The nanobody in this study covered a mixed surface on a glycosyltransferase family 2 protein from Methylopumilus: a polar stretch near the N-terminus, a cluster of hydrophobic side chains, and a neighbouring helix bearing a tyrosine and basic residues. All structures and outcomes here were computed, so every statement about binding is a prediction, not a measurement.

Target sequence, possibly one domain of the protein: MLQNKNKLDVVVIAIKRPEILRLCLETFKKNFLNQFNVRIIINVDPVGEENHSQRDIVNIAKEYFPNVVSRTPKKGNFSKAVYWGWSQVKTDFFFHLEDDWLLKSFIPAYRFQRKKSIKDIVSITFNISSNKKYPKVYENYHLKTFSLRPCIFRSKYIKEKLAGFKFDEDPEKQIAKNTTSKSFKNPKFILFGNDNEGRKIIDTGKKWKMKNAFSKWEYKSDNIVYKKSEGQDFFKAIFYAIKYWYFIRYWRLRYIYIYIYI

Starting nanobody: QVQLVETGGGLVQAGGSLRLSCAASGNISSIYLMGWFRQAPGKQRELVAAIINDGRTDYADSVKGRFTISRDNTKGSVYLQMNSLKPEDTAVYYCAASTTSGLFVEFKYWGRGTQVTVSS

Backbone model:
């Protein structure tokens, strides 16, 4: 297996939520990324669980992948994190991965071989629901616009979008407003999978936000961070903590169980 | 350099079963991925099933639940057990292999194919 894996840059956008990142990297490594010679490009914003440093989070990435390039800024800004991560990419295609997803099933890399020949393909996105809800053109399901769900991006398209990238706007929404390209006449955003393939990824961030009393991202100037919720009664806090830890244990158990059967 | 030879094709009635075998020779330790493709007359060649070197498998929707790909670790042979065969399964079946893993890699090595004919 030694010299037989092609290179793939993987941009990881993270905050300080170590168990969430472990689920993300464990499941994506086992189910997809172990098929590549991976370089991790990770940005860790200084937001989240106060008992952990940004260095702790980078060290978690190093537990799973030997080749890690990192940024640990003193002020959080999601758009700057995405900008930096995308600017570091050197491979022709790269994988974009925010820390709050897990991958529930094996994705064979060879399934992408025919997608390279699709004219003007700029993204291949993992879906959170059935592909049949989306328009099908020829053999491929299509997104109507740009998405930052876990996906493979064509680096040339993304690098064009960095020119004029704004740090006080959401990365996904600002690109979705104008998806046109000088290099790709009709940029195509396709979904991964066949007719019967649906949800491959699970959102883990909502459970974490409820447990830690965060409500939403807020964009102000160049400081985009989670906004902590005001007041939460004692019983709700206990309830969300129980739901969070049950959710973490549930997916770790299912992950181990699926591995044993394979 | 890898050589692949298929055996086990033939004529079978609908609802029947066949077992295809693929023998690999040469530098077989370099094989990352093996699979079965099929091509019916006038149709494009399509992937039927694949198995990677860690034992994980993948199937086309049209055969899922009816076909099983497996590997004999001691011999490096790959098999396709085909159950509940239908006339639309009629095709030449090819064994294929790749020695590379990556986003847009191709199956580089192919067998000569074996005919499977399913009569009504």

Residues were numbered sequentially along each chain, not by an antibody scheme. Initially, the binder's CDR3 ran along target N4, K5 and N6 and reached target F36, F93 and F112. CDR2 lay against target F106, P108, Y110 and R111, while CDR1 met target Q35. Each candidate was made from the current lead and compared with it.

## Candidate 1: D58E

With D58E in CDR2, predicted affinity was lower, and the starting design remained the current lead. The aspartate had packed against target P108 and Y110, hydrogen-bonded to Y110 and formed a salt bridge with R111. Glutamate kept the packing and salt bridge but lost the hydrogen bond. Its extra methylene probably placed the carboxylate poorly for serving both partners.

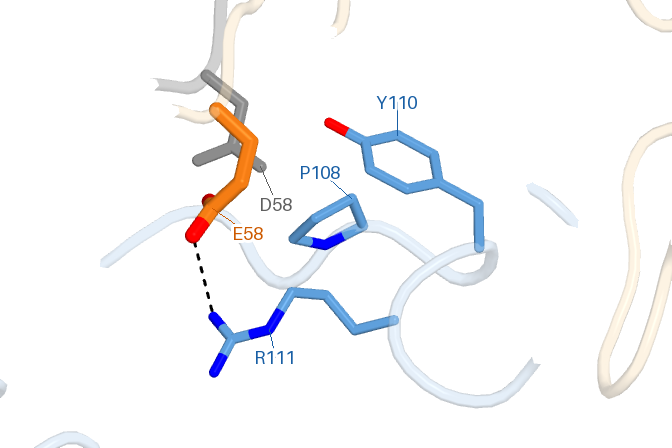
D58E beside target P108, Y110 and R111, with the old side chain gray, the new one orange and target residues blue. These views use one predicted model apiece and draw its polar contacts as dashes; some don't hold up in repeat predictions, and the text doesn't count them.

## Candidate 2: R56D and G102L

Pairing R56D in CDR2 with G102L in CDR3 decreased predicted affinity sharply, and both were dropped. Binder R56 had hydrogen-bonded to the backbone of target K30 and rested against F106 and I262. Binder G102 had only brushed target N6, Q35, F36 and A109. The candidate had no reliable modelled placement. Either the short, oppositely charged aspartate or the bulk of leucine could have been responsible.

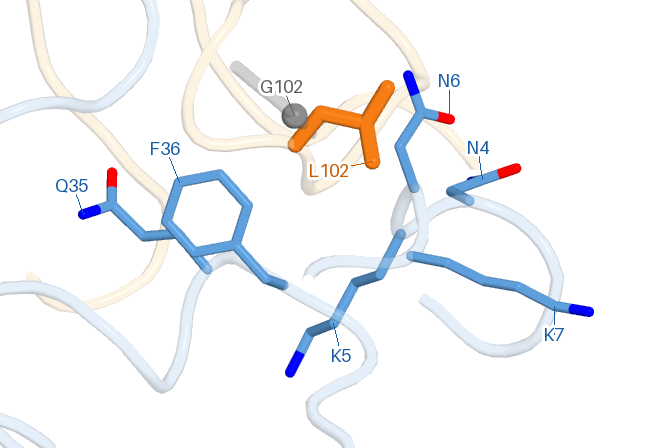
G102L overlaid on the earlier design's pose, near target N6, Q35 and F36.

## Candidate 3: T100G

The CDR3 change T100G was expected to hurt and was not kept. Threonine and glycine both merely grazed target N4, so the contacts did not explain the result. Glycine may have made the loop too flexible.

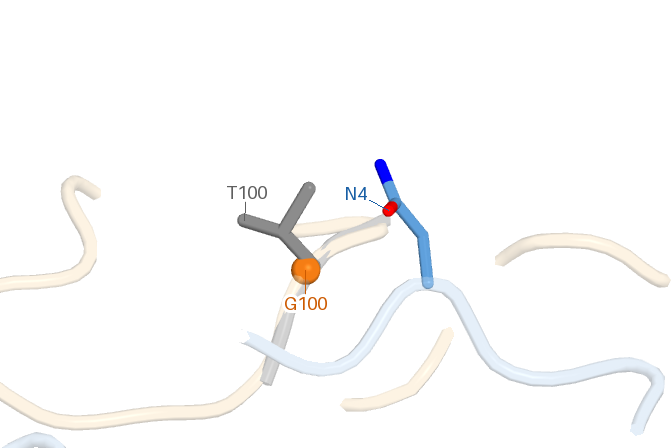
T100G next to target N4.

## Candidate 4: Y32N and S101G

Predicted affinity was far lower with Y32N in CDR1 and S101G in CDR3, and the current lead stood. Binder Y32 had hydrogen-bonded to target Q35. Binder S101 had paired backbone to backbone with target N4 and N6, packed against K5 and hydrogen-bonded to the backbone of Q35. No dependable pose emerged. Asparagine shortened the reach and glycine removed a hydroxyl, but their effects could not be separated.

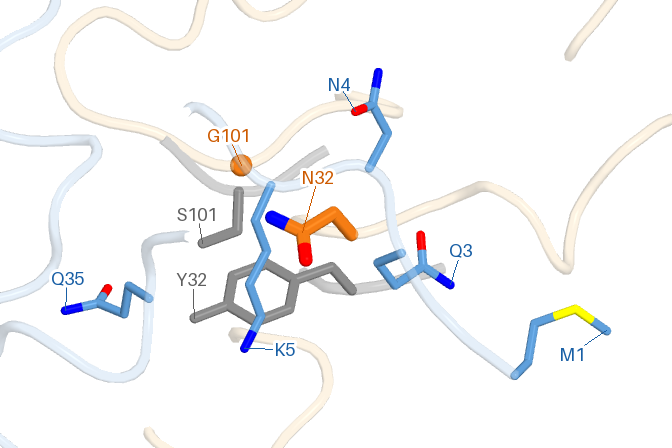
S101G and Y32N near target N4, K5 and Q35.

## Candidate 5: V105G

V105G, in CDR3, caused a large decrease in predicted affinity and was discarded. The valine had made only glancing contact with target N6 and Q113, yet without it the binder could not be placed with confidence. Those contacts hardly accounted for the loss. The branched side chain may have helped hold the loop's shape.

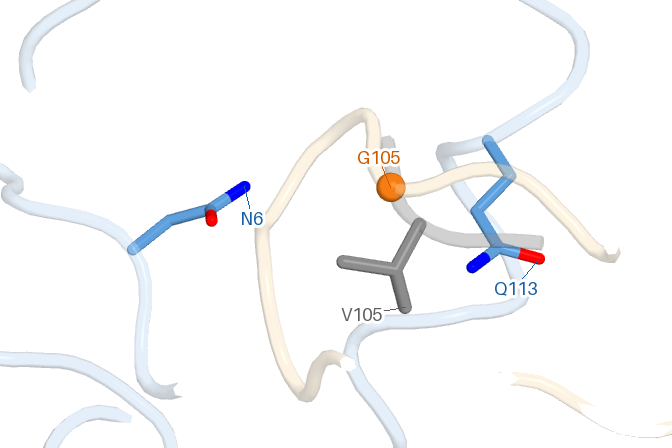
V105G beside target N6 and Q113.

## Candidate 6: F104S

Predicted affinity increased with F104S in CDR3, and this candidate became the current lead. The phenylalanine had packed against target F93, F112, K115 and K116. Serine instead hydrogen-bonded to K116 and, through its backbone, to N6. Binder S101 and L103 also gained backbone hydrogen bonds to target N6, and binder R56 gained a hydrogen bond to target N31. Removing the ring apparently let the loop settle into a better polar fit, which outweighed the lost packing.

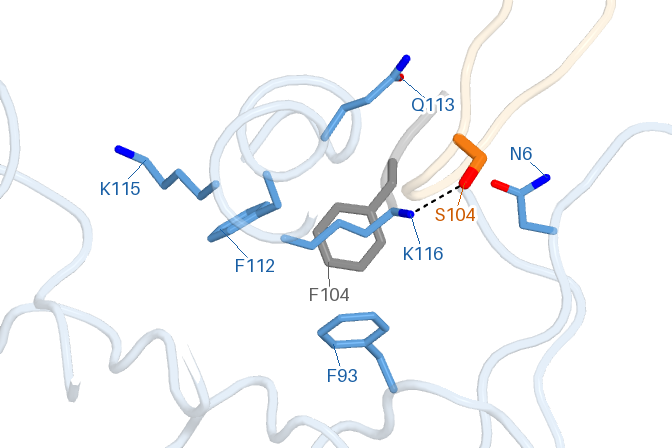
F104S among target N6, F93, F112, K115 and K116.

## Candidate 7: V105F

For V105F in CDR3, predicted affinity was much lower, so valine stayed. In the current lead, this valine packed against target Y110 and its backbone hydrogen-bonded to Q113. With phenylalanine, the pose became uncertain. Taken with the glycine result, this suggested a position needing some bulk but lacking room for a ring.

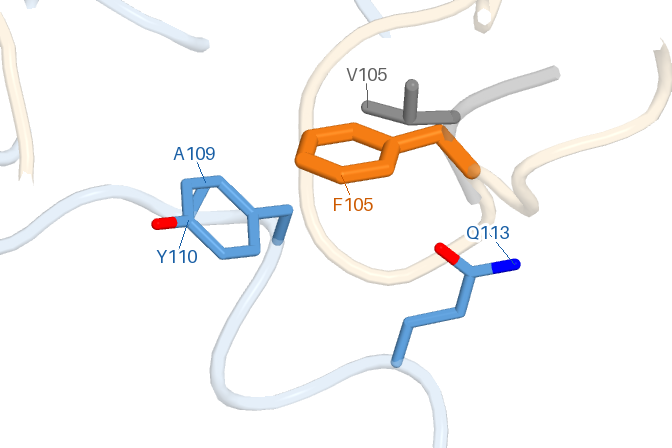
V105F near target A109, Y110 and Q113.

## Candidate 8: D58Y and V105T

Together, D58Y in CDR2 and V105T in CDR3 were expected to hurt badly, and neither was retained. No trustworthy complex was modelled. Tyrosine removed the charge that had paired with target R111, while threonine put a hydroxyl where valine had packed against target Y110. Both were plausible causes, and neither was tested alone.

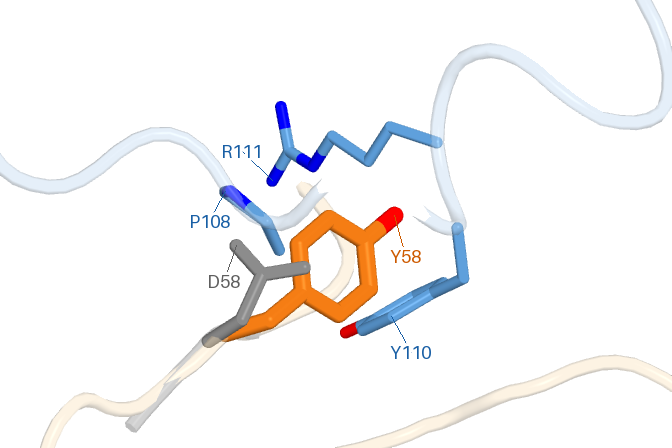
D58Y overlaid on the earlier design's pose, with target P108, Y110 and R111.

## Candidate 9: L103E and S104D

Predicted affinity decreased steeply when CDR3 received L103E and S104D, leaving the current lead unchanged. Binder L103 had nestled against target F36, F93, F112, K116 and I152, and both it and S104 had hydrogen-bonded to target N6 through their backbones. The candidate found no convincing pose. Although target K116 offered a positive charge, adjacent carboxylates would probably be costly to bury beside so many hydrophobic groups. Their individual effects remained unknown.

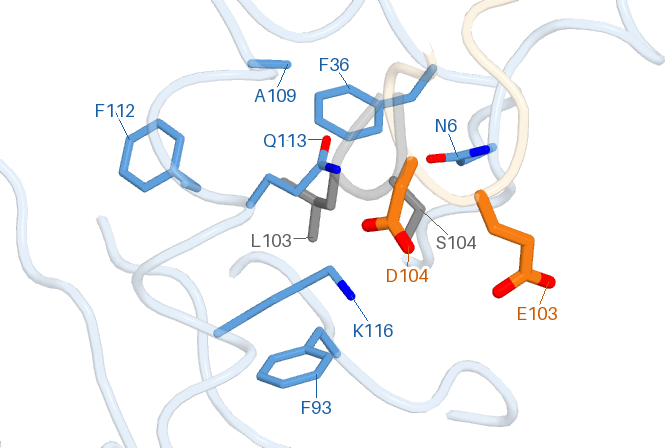
L103E and S104D overlaid on the earlier design's pose, among target N6, F36, F93, F112 and K116.

## Candidate 10: A50V and I52T

With A50V and I52T in CDR2, predicted affinity was higher, and both joined F104S in the current lead. Binder position 50 still packed against target Y110, and position 52 against target F106. Elsewhere, binder Y32 gained packing against target N4. Valine may have filled the space by the tyrosine better, and threonine kept a branched shape with less bulk. With their partners unchanged, the contacts said little about the gain, and neither change could be credited alone.

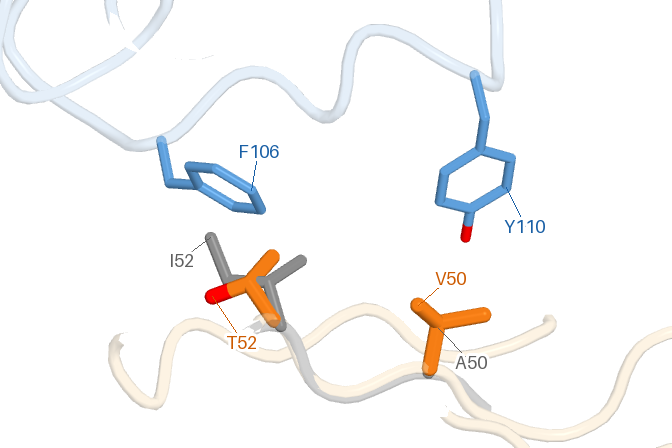
A50V and I52T against target Y110 and F106.

## Candidate 11: Y32N and S104P

Combining Y32N in CDR1 with S104P in CDR3 made predicted affinity far lower, and the pair was set aside. Binder Y32 had rested on target N4 and K5, whereas asparagine made no stable contact. Proline, which lacks both a hydroxyl and a backbone NH, gave up serine's hydrogen bonds to target N6 and K116 and packed against F93, Q113 and R114.

The binder also shifted. Its S101 left target N4 and K5 for a backbone pairing with N37, and its framework D61 lost a hydrogen bond to target N194. New packing of binder L33 on target Y110, and binder L103 on target L8, evidently did not compensate. Either change could have driven the shift.

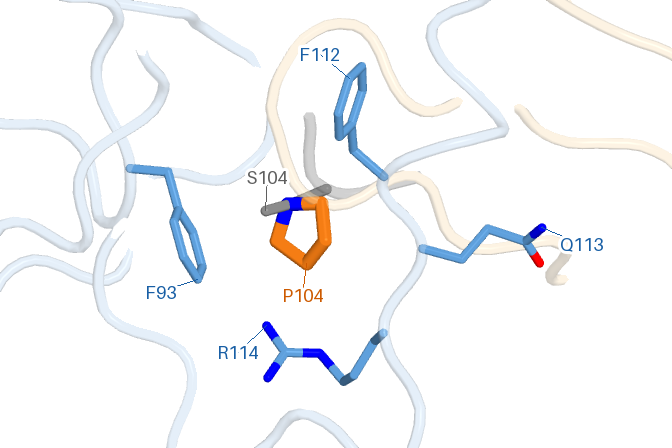
S104P near target F93, Q113 and R114, with the old binder overlaid on the new pose.

## Candidate 12: G102Y

G102Y in CDR3 was expected to hurt greatly and was not adopted. The glycine had formed a backbone-to-backbone hydrogen bond with target Q35, and tyrosine left the binder without a credible placement. Such a close approach probably allowed little room for a side chain, consistent with the earlier candidate containing G102L.

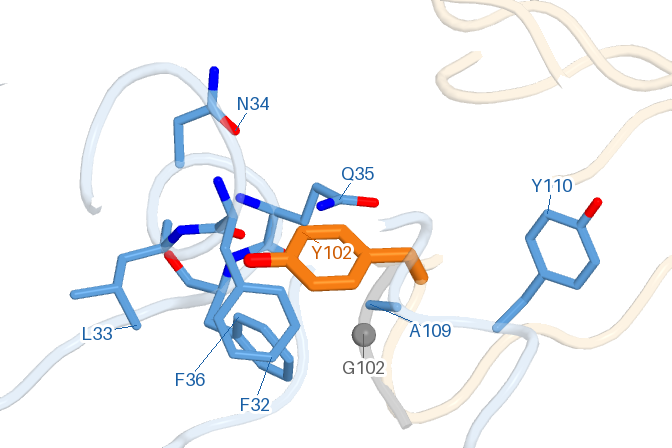
G102Y overlaid on the earlier design's pose, near target Q35, F36, A109 and Y110.

## Candidate 13: L103K

A large decrease in predicted affinity followed L103K in CDR3, so leucine remained. It had packed against target F36, F93, F112 and K116, with a backbone hydrogen bond to N6. Lysine yielded no reliable pose, probably because it brought a charge into an aromatic pocket already bordered by a lysine.

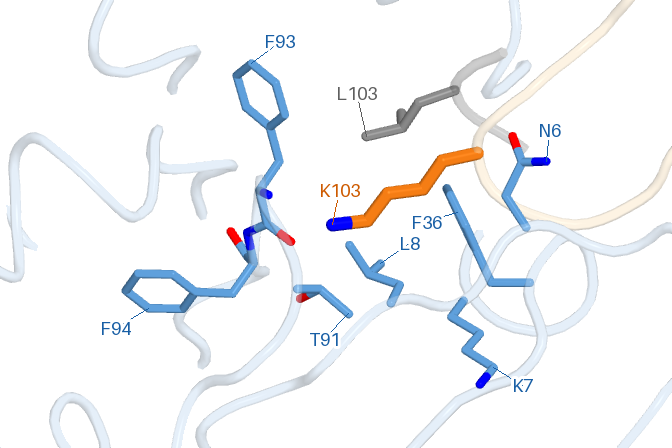
L103K overlaid on the earlier design's pose, near target N6, L8, F36 and F93.

## Candidate 14: S104G

Predicted affinity was much lower for S104G in CDR3, and serine was retained. Glycine removed the side chain available to hydrogen-bond with target K116 and probably loosened the backbone that bonded to target N6. The binder's placement became doubtful. Smallness alone therefore seemed insufficient to explain serine's advantage over phenylalanine.

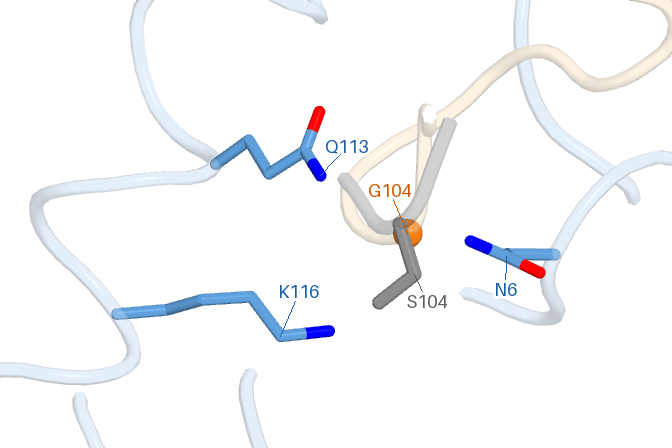
S104G beside target N6, Q113 and K116.

## Candidate 15: D58V

Introducing D58V into CDR2 decreased predicted affinity heavily, and the current lead held. No secure pose was found. Valine could offer neither aspartate's hydrogen bond to target Y110 nor its salt bridge with R111. Since glutamate had kept the salt bridge and cost less, both charge and reach appeared to matter.

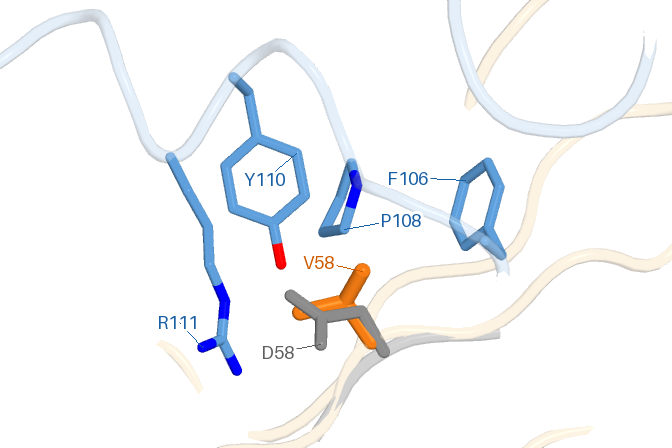
D58V overlaid on the earlier design's pose, with target F106, P108, Y110 and R111.

## Candidate 16: L103R

L103R in CDR3 was expected to hurt severely and was left out. Arginine replaced the leucine seated against target F36, F93 and F112, and no dependable complex was modelled. As with lysine, a long, charged side chain seemed ill suited to this hydrophobic pocket.

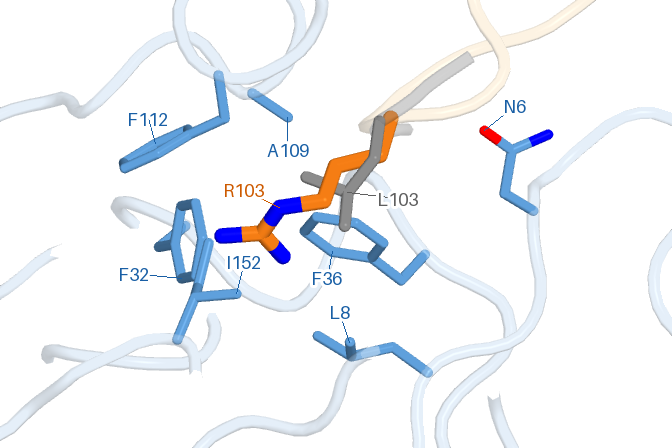
L103R overlaid on the earlier design's pose, near target L8, F36, F112 and I152.

## What the predictions favored

The best design overall was candidate 10, carrying A50V, I52T and F104S. Its predicted affinity was far higher than the starting design's, and its interface was modelled with confidence.

Final nanobody: QVQLVETGGGLVQAGGSLRLSCAASGNISSIYLMGWFRQAPGKQRELVAVITNDGRTDYADSVKGRFTISRDNTKGSVYLQMNSLKPEDTAVYYCAASTTSGLSVEFKYWGRGTQVTVSS

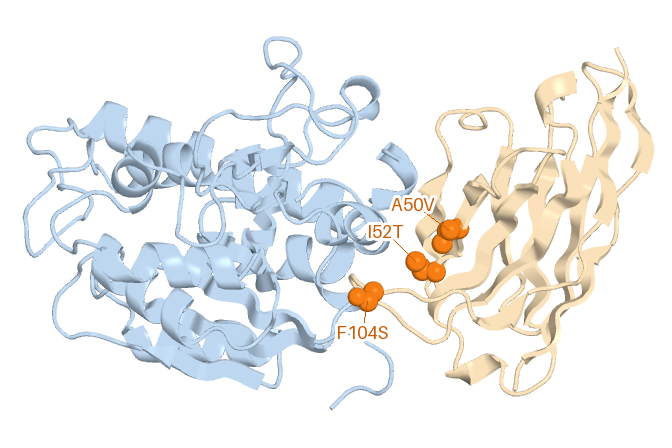
The final complex, with the target pale blue, the binder pale orange and side chains that differ from the start as orange spheres.

The predictions favored a CDR3 whose backbone lay closely along target N4, N6 and Q35. Within that binder loop, they preferred threonine to glycine at 100, glycine at 102, hydrophobic leucine at 103 for the target's aromatic pocket, small polar serine at 104 for target K116, and compact valine at 105 against target Y110.

In CDR2, they favored a short acid at 58 to engage target Y110 and R111, with V50 and T52 supported as a pair. Binder Y32, R56 and S101 also carried contacts but were changed only in combinations. Framework L47, D61 and K64, which met target Y110, N194 and E197 respectively, went untested.

The predictions argued against charge at binder position 103, bulk at 102, a ring at 104 or 105, a longer or uncharged residue at 58, and glycine at 100, 104 or 105.